The target is an Hpt domain-containing protein from Poseidonocella sedimentorum.

Target sequence: MGKVSELRRTECAGLEAAPLEILTRVLDPYQAEEVLCNALEELAVRLGHLERICAARDEAGIRMAASGVSKVAGRLGMIRLVQVAGDLQQSLSNDDQVARAAIEARLMRLGEASLMAFWERQEYGC

Starting nanobody, numbered sequentially along the chain: EVQLVESGGGLVQAGGSLRLSCVASGIYRMFARLAWYRQPPGNERDWVATIRFRRTKEADSVKGRFTVSRDNAKNTLYLQMNSLEPEDTATYYCWDLIRKIWGQGTLVTVSS

Backbone model:
Amino acid sequence: MGKVSELRRTECAGLEAAPLEILTRVLDPYQAEEVLCNALEELAVRLGHLERICAARDEAGIRMAASGVSKVAGRLGMIRLVQVAGDLQQSLSNDDQVARAAIEARLMRLGEASLMAFWERQEYGC
Amino acid sequence: EVQLVESGGGLVQAGGSLRLSCVASGIYRMFARLAWYRQPPGNERDWVATIRFRRTKEADSVKGRFTVSRDNAKNTLYLQMNSLEPEDTATYYCWDLIRKIWGQGTLVTVSS
Repeated sequence: MGKVSELRRTECAGLEAAPLEILTRVLDPYQAEEVLCNALEELAVRLGHLERICAARDEAGIRMAASGVSKVAGRLGMIRLVQVAGDLQQSLSNDDQVARAAIEARLMRLGEASLMAFWERQEYGC
Repeated sequence: EVQLVESGGGLVQAGGSLRLSCVASGIYRMFARLAWYRQPPGNERDWVATIRFRRTKEADSVKGRFTVSRDNAKNTLYLQMNSLEPEDTATYYCWDLIRKIWGQGTLVTVSS
């Protein structure tokens, strides 16, 4: 069992009880699925947008897009993604393009990993 | 960077079956609304089926004959087409509603 699998198992075990997971406990199965699906779709859209904005080097756009990622990720309990999105926002005050690019790449990788882990939990259980 | 590649089209006799595949690059596709459309020769693209998470919906014209499904491990969207009719002849396209990306299309020809 790899390190990524251990982290997913820990997250599934309720270590990161997300606001949306708490809310969905009082919804019927159909409503709960809609809430979670909407949040996952929104995160995917925001990550794709952020990727395009980073490629265009639009710094004002990056700040706004990273903030959007952070908000949705927070509702989903993706604490590491929230932190890296915050790091990206803070990096915009620095004059180090190499460091910023590294954070951007990390955010995109972690975003994809977080979506995959969350999806696997919903499809196959924890 | 995200691409959709359809496959599985071909010539088939009426009453036959085909399974179309749409393979996606990039992880984001698995959470998007994914759809099959078809474009009969000389006509506009028509919606065929949509999948979102575990839910599917098919157009009335193909309901009961076509089934859409997804294999997340392979990032592949499927369209199982049974009881094919000549009117099903079309180029079939995969569509990612979130990223607004079409695939290249795969031709299905149903002969009488």

All structures and binding effects described here were computed rather than measured, and they may be mistaken.

The first trial combined Y28D and M30I in the nanobody's CDR1, and predicted binding was weaker. Neither the starting design nor the variant could be placed reliably on the target, so no particular contact could account for the difference. The starting design remained the current lead.

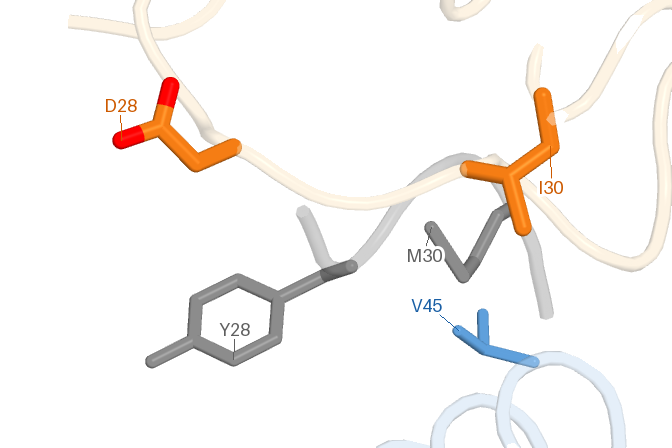
Y28D and M30I near target V45, with the old binder laid onto the new pose, old side chains in gray, new ones in orange and target residues in blue. Dashes in these pictures mark polar contacts in a single prediction; a bond that most other predictions lack is treated as absent in the text.

Pairing M30T in CDR1 with R54Y in CDR2 left predicted binding about the same. The pair shortened one side chain and traded a positive charge for an aromatic ring, but the binding position stayed uncertain. Neither change was kept.

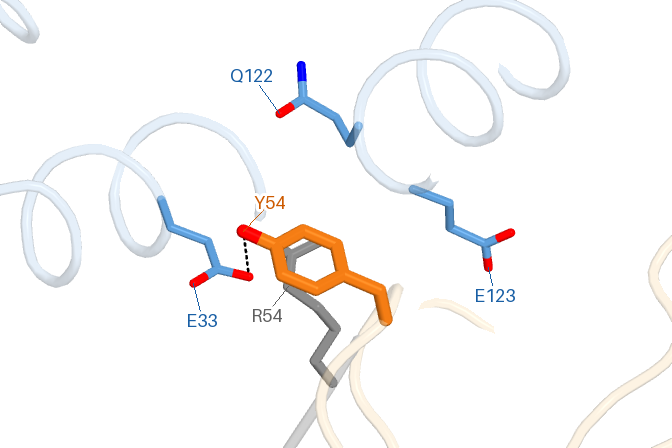
R54Y with target E33, Q122 and E123.

Y28R in CDR1 together with R52L in CDR2 was predicted to impair binding. In effect, a positive charge moved from one loop to the other. There was again no dependable arrangement from which to read a cause, and the pair was dropped.

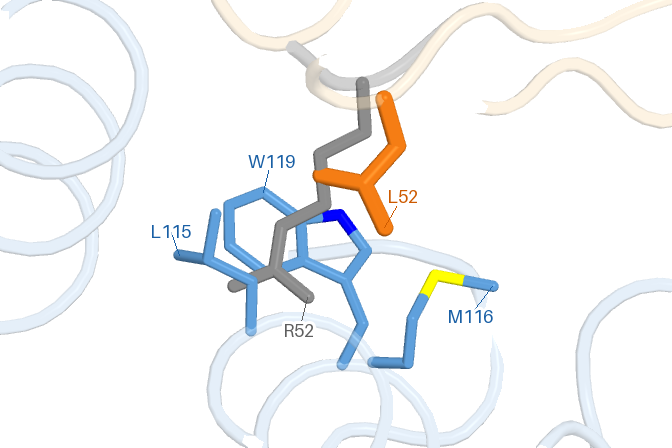
R52L near target L115, M116 and W119, with the old binder laid onto the new pose.

The next trial made M30Y and F53P, which were expected to hurt. Proline restricts the backbone and may have suited CDR2 poorly, but with the docking unresolved and two residues changed, that was only a guess. The starting design stayed in place.

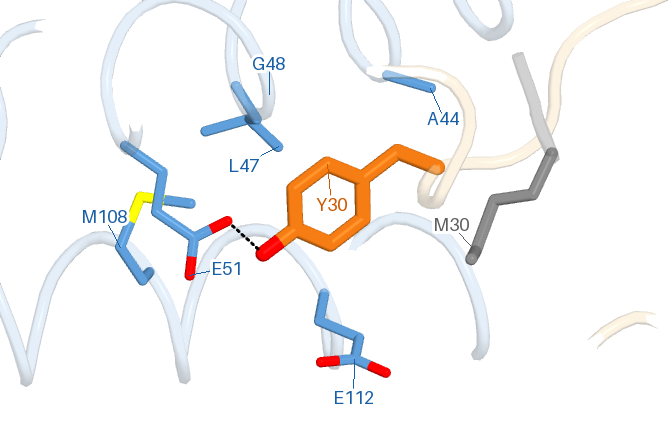
M30Y near target A44, L47, G48, E51, M108 and E112, with the old binder laid onto the new pose.

With Y28W and F53R, predicted binding was stronger, and a well-defined complex appeared. In CDR1, W28 lay against target A44, L47, G48, E112 and L115 and formed a hydrogen bond to E51. Tryptophan plausibly suited this helical surface because its broad ring can cover nonpolar groups while its NH reaches a carboxylate. In CDR2, R53 rested on target W119 and made a salt bridge with E120, which phenylalanine cannot do. The credit could not be divided, and both changes entered the current lead.

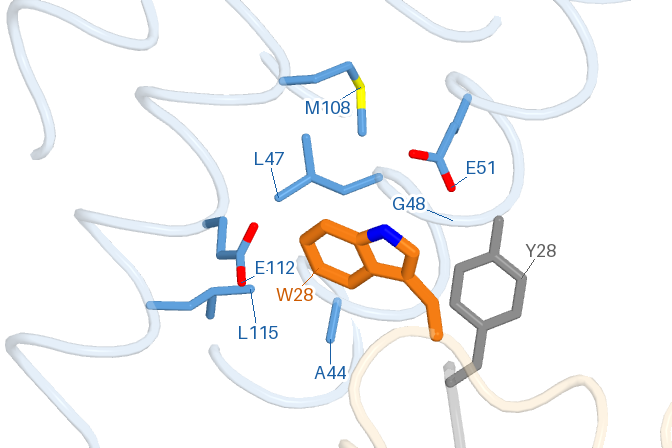
Y28W among target A44, L47, G48, E51, M108, E112 and L115, with the old binder laid onto the new pose.

R53M, combined with I98V in CDR3, was predicted to impair binding. In the current lead, R53 had met target W119 and E120, and I98 had leaned on target E41. Methionine gave up the charge, valine shortened the reach, and the variant had no clear placement. Either loss might have contributed, and the pair was set aside.

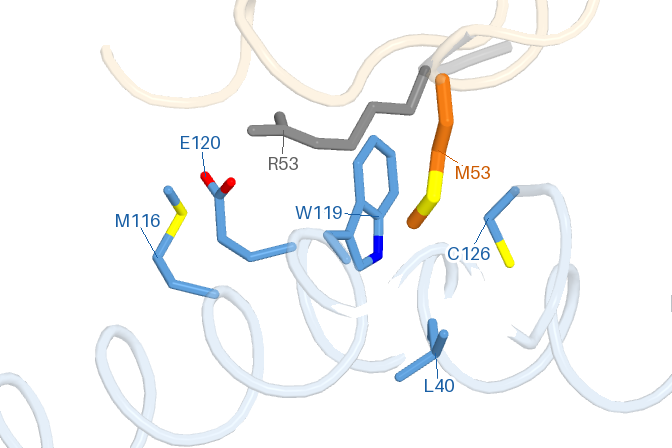
R53M near target L40, M116, W119, E120 and C126, with the variant laid onto the earlier pose.

Predicted binding was weaker after the CDR1 changes W28F and F31L, and neither was retained. Alongside the patch covered by W28, the binder's F31 had contacted target A44, L115, M116 and W119. Both replacements were smaller, and phenylalanine lacked the NH that had bonded to target E51. The docking became uncertain, suggesting that this surface needed more than hydrophobicity alone.

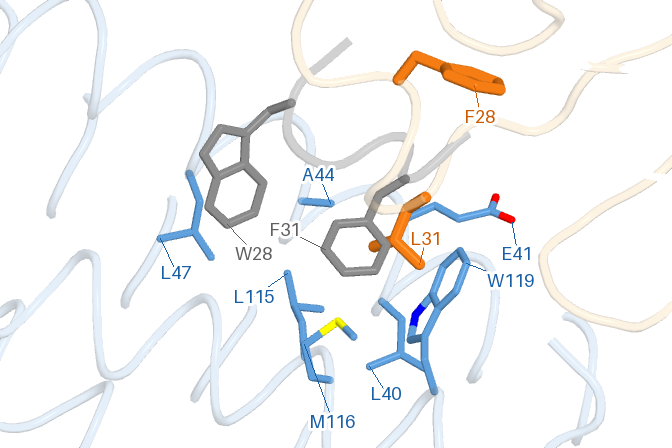
W28F and F31L near target L40, E41, A44, L47, L115, M116 and W119, with the variant laid onto the earlier pose.

R54N in CDR2 and R99K in CDR3 were expected to hurt greatly. The binder's R54 had only grazed target E120 and C126, and R99 had just brushed target V45, yet the variant lost its defined position. Such light contacts did not explain so large an effect. The current lead kept both arginines.

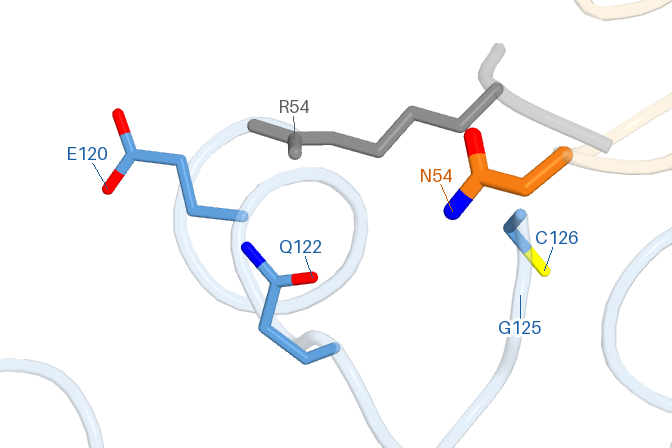
R54N with target E120, Q122, G125 and C126.

A trial of R55K with I98V gave weaker predicted binding. R55, in CDR2, had formed a salt bridge with target E33, while I98 had contacted target E41. Lysine preserved the charge but not arginine's flat, multiple hydrogen-bond donor group. No reliable complex emerged, and the two changes were discarded without their effects being separated.

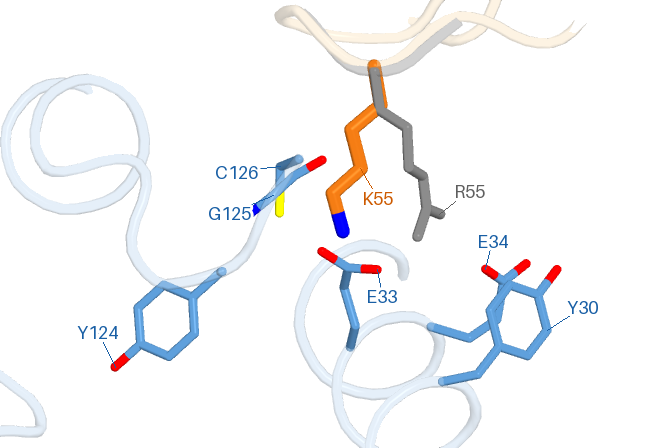
R55K near target Y30, E33, E34, Y124, G125 and C126, with the variant laid onto the earlier pose.

Together, R33L in CDR1 and R99L were predicted to impair binding severely. The binder's R33 had made salt bridges with target E34 and E41 and a hydrogen bond to N38, whereas R99 had made only glancing contact with V45. Leucine offered nothing to those polar partners, and the placement became unclear. That mismatch was a plausible cause, although R99L could have shared the responsibility. Neither change went forward.

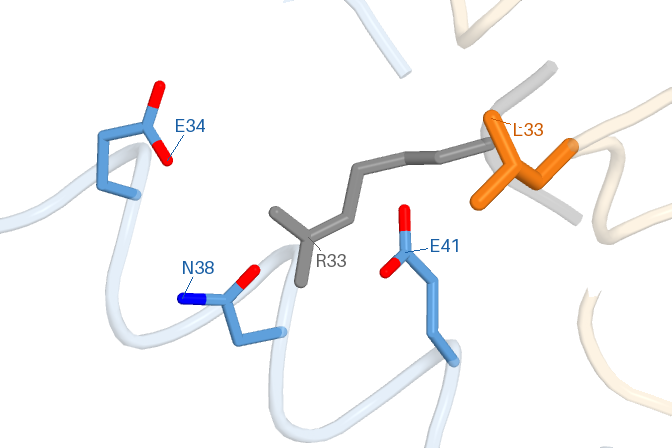
R33L with target E34, N38 and E41.

R53L, made alone, was expected to hurt. Leucine could in principle pack against target W119, but it could not replace the salt bridge with E120, and the variant found no settled position. Like the earlier methionine variant, this suggested that the site favored a long side chain with a charged, hydrogen-bonding tip. R53 stayed.

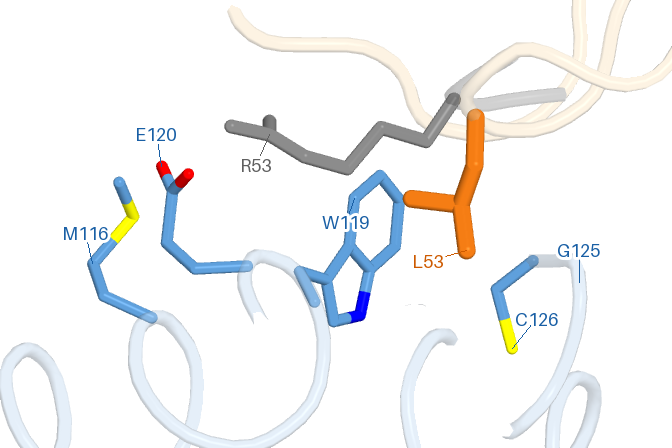
R53L near target M116, W119, E120, G125 and C126, with the variant laid onto the earlier pose.

A32L in CDR1 with L97V in CDR3 was predicted to improve binding. A32 had scarcely reached target W119, while L32 packed against both W119 and E41, apparently filling space that alanine left open. Position 97 had no persistent target contact before or after. The nanobody also shifted. R53 gained a salt bridge with target E33, packing against C37 and a hydrogen bond to the W119 backbone, while W28 lost contact with target A44, G48 and L115. The gain could not be assigned to L32 alone, and both changes joined the current lead.

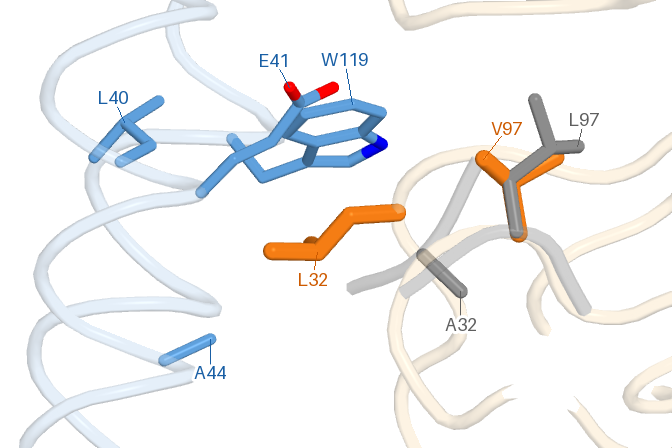
A32L and L97V with target L40, E41, A44 and W119, the old binder laid onto the new pose.

R99Q made no appreciable difference to predicted binding and was not adopted. In the shifted complex, neither arginine nor glutamine at this position held a steady contact, although the binder's R29 gained a salt bridge with target E112. The charge at position 99 appeared dispensable in this arrangement.

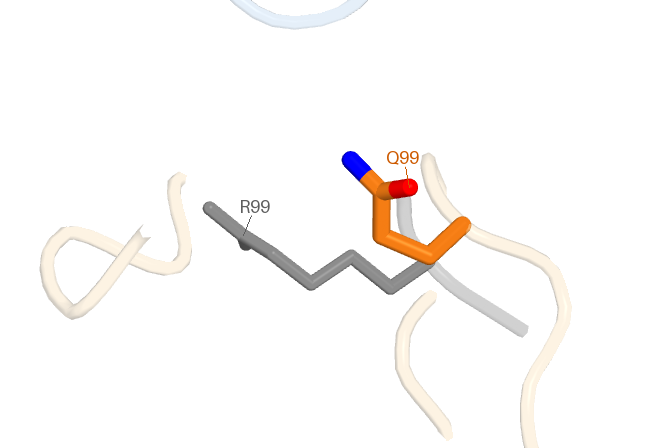
R99Q, with no target residue close enough to be drawn.

With R33T, predicted binding was weaker. The salt bridge to target E41 became a hydrogen bond. Elsewhere, W28 regained target L115, but R54 lost its packing against target E33 and its hydrogen bond to the Q122 backbone. The cost may have come from the lost charge pairing, the disturbance of CDR2 or both, and the current lead retained R33.

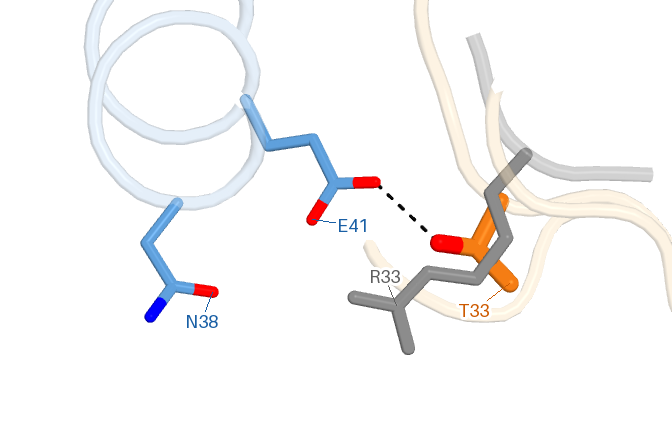
R33T with target N38 and E41.

R55K, now tested by itself, was predicted to impair binding. In the current lead, R55 lay against target Y30, whereas the lysine packed against target G125 and C126. The binder's I27 and W28 picked up target E51 and G111, respectively, but R54 again lost its contacts with target E33 and Q122. Since the charge was unchanged, arginine's shape and hydrogen bonding probably mattered here, and it was kept.

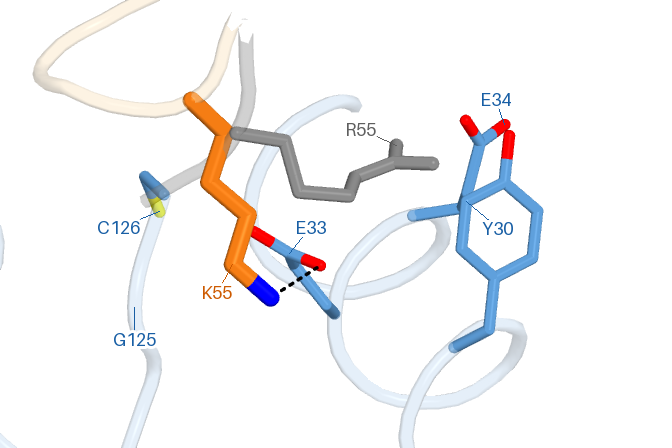
R55K with target Y30, E33, E34, G125 and C126.

The CDR1 change R29S was expected to help. Neither residue contacted the target consistently, so the effect seemed indirect. The binder's I27 gained packing against target E112, and W28 recovered G48 and L115. In exchange, L32 lost target W119, and R53 lost its salt bridge with target E33 and its contact with C37. The smaller serine may have let CDR1 seat its tryptophan more fully. This variant became the current lead.

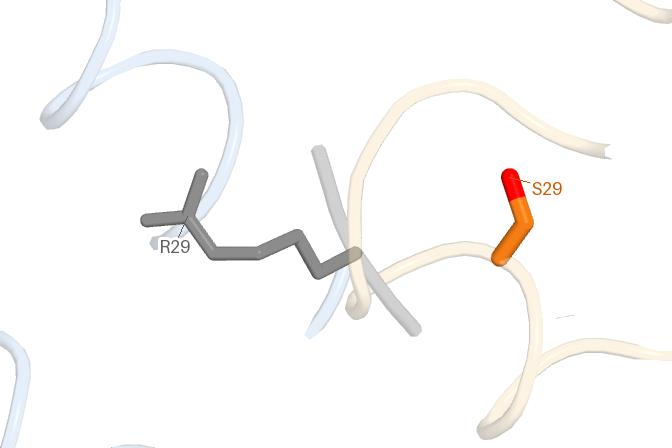
R29S, with the old binder laid onto the new pose and no target residue close enough to be drawn.

Predicted binding was stronger with M30K and L34M, both in CDR1. M30 had only skimmed target W119, but K30 lay along target E112 and formed a salt bridge with it. Position 34 had no lasting target contact in either form, and W28 added packing against target M108. The new charge pair was the most visible explanation, though an internal effect of M34 could not be excluded. Both changes were carried forward.

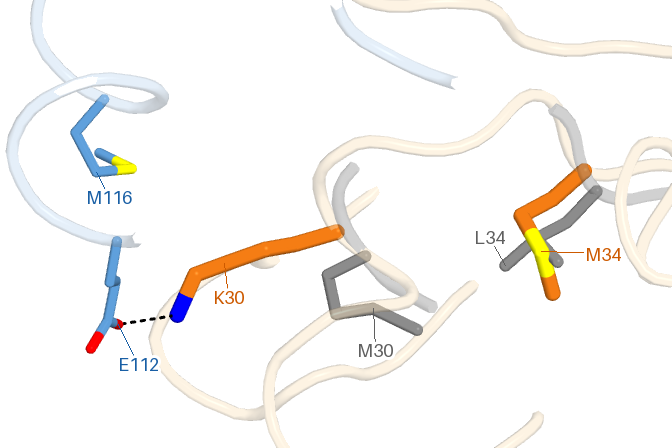
M30K and L34M with target E112 and M116.

Combining R33S with R99Q left predicted binding essentially unchanged. S33 gave up the salt bridge with target E41 but preserved a backbone hydrogen bond to it. Q99 packed against target V45 as R99 had, without placing a positive charge near the target's R52. The binder's W28 also gained target G111, and R53 gained target C37 and a hydrogen bond to the F118 backbone. These gains may have offset the lost salt bridge, which seemed dispensable in this setting. The current lead was unchanged.

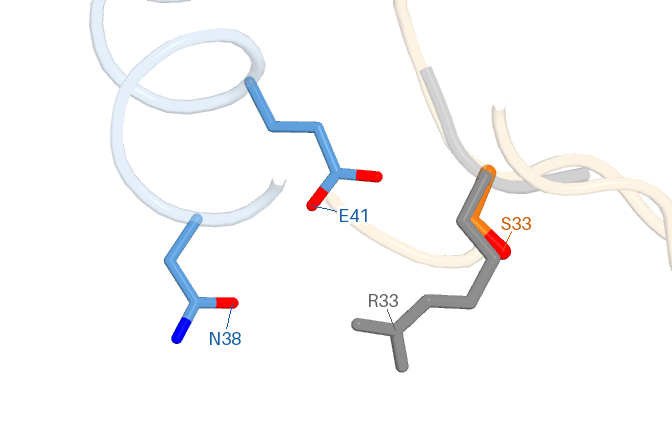
R33S with target N38 and E41.

The best design overall was therefore the one produced by M30K and L34M, which also carried Y28W, R29S, A32L, F53R and L97V. Its predicted binding was far stronger than that of the starting nanobody, and its interface was modelled with confidence.

Final sequence: EVQLVESGGGLVQAGGSLRLSCVASGIWSKFLRMAWYRQPPGNERDWVATIRRRRTKEADSVKGRFTVSRDNAKNTLYLQMNSLEPEDTATYYCWDVIRKIWGQGTLVTVSS

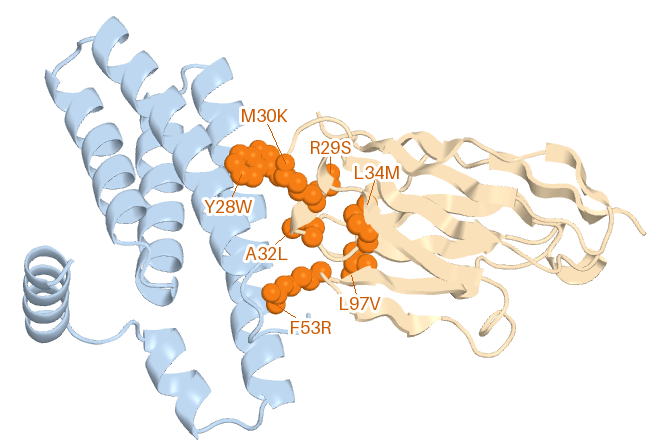
The final complex, with the target in pale blue, the binder in pale orange and side chains that differ from the start as orange spheres.

For this target, the predictions favor large aromatic residues in CDR1, flanked by partners for the surrounding glutamates. Binder W28 covers target L47, G48, M108, E112 and L115 and hydrogen-bonds to E51, while F31 meets target A44, L115, M116 and W119. Aliphatic side chains at binder positions 32 and 98 pack against target E41 and V45. Lysine at position 30 pairs with target E112, and a small serine is preferred to arginine at position 29.

In CDR2, the predictions favor arginines at positions 52 to 55. Binder R52 pairs with target E34 and E41, and R55 with target E33. R53 packs on target W119 and hydrogen-bonds to the target backbone, while R54 and R55 make backbone-to-backbone bonds with target C126. Binder R33 pairs with target E41, though serine was tolerated alongside glutamine at position 99. The predictions argue against leucine at 53, lysine at 55, threonine at 33 and shrinking both CDR1 aromatics together. They disfavor most strongly the pairs R54N with R99K and R33L with R99L.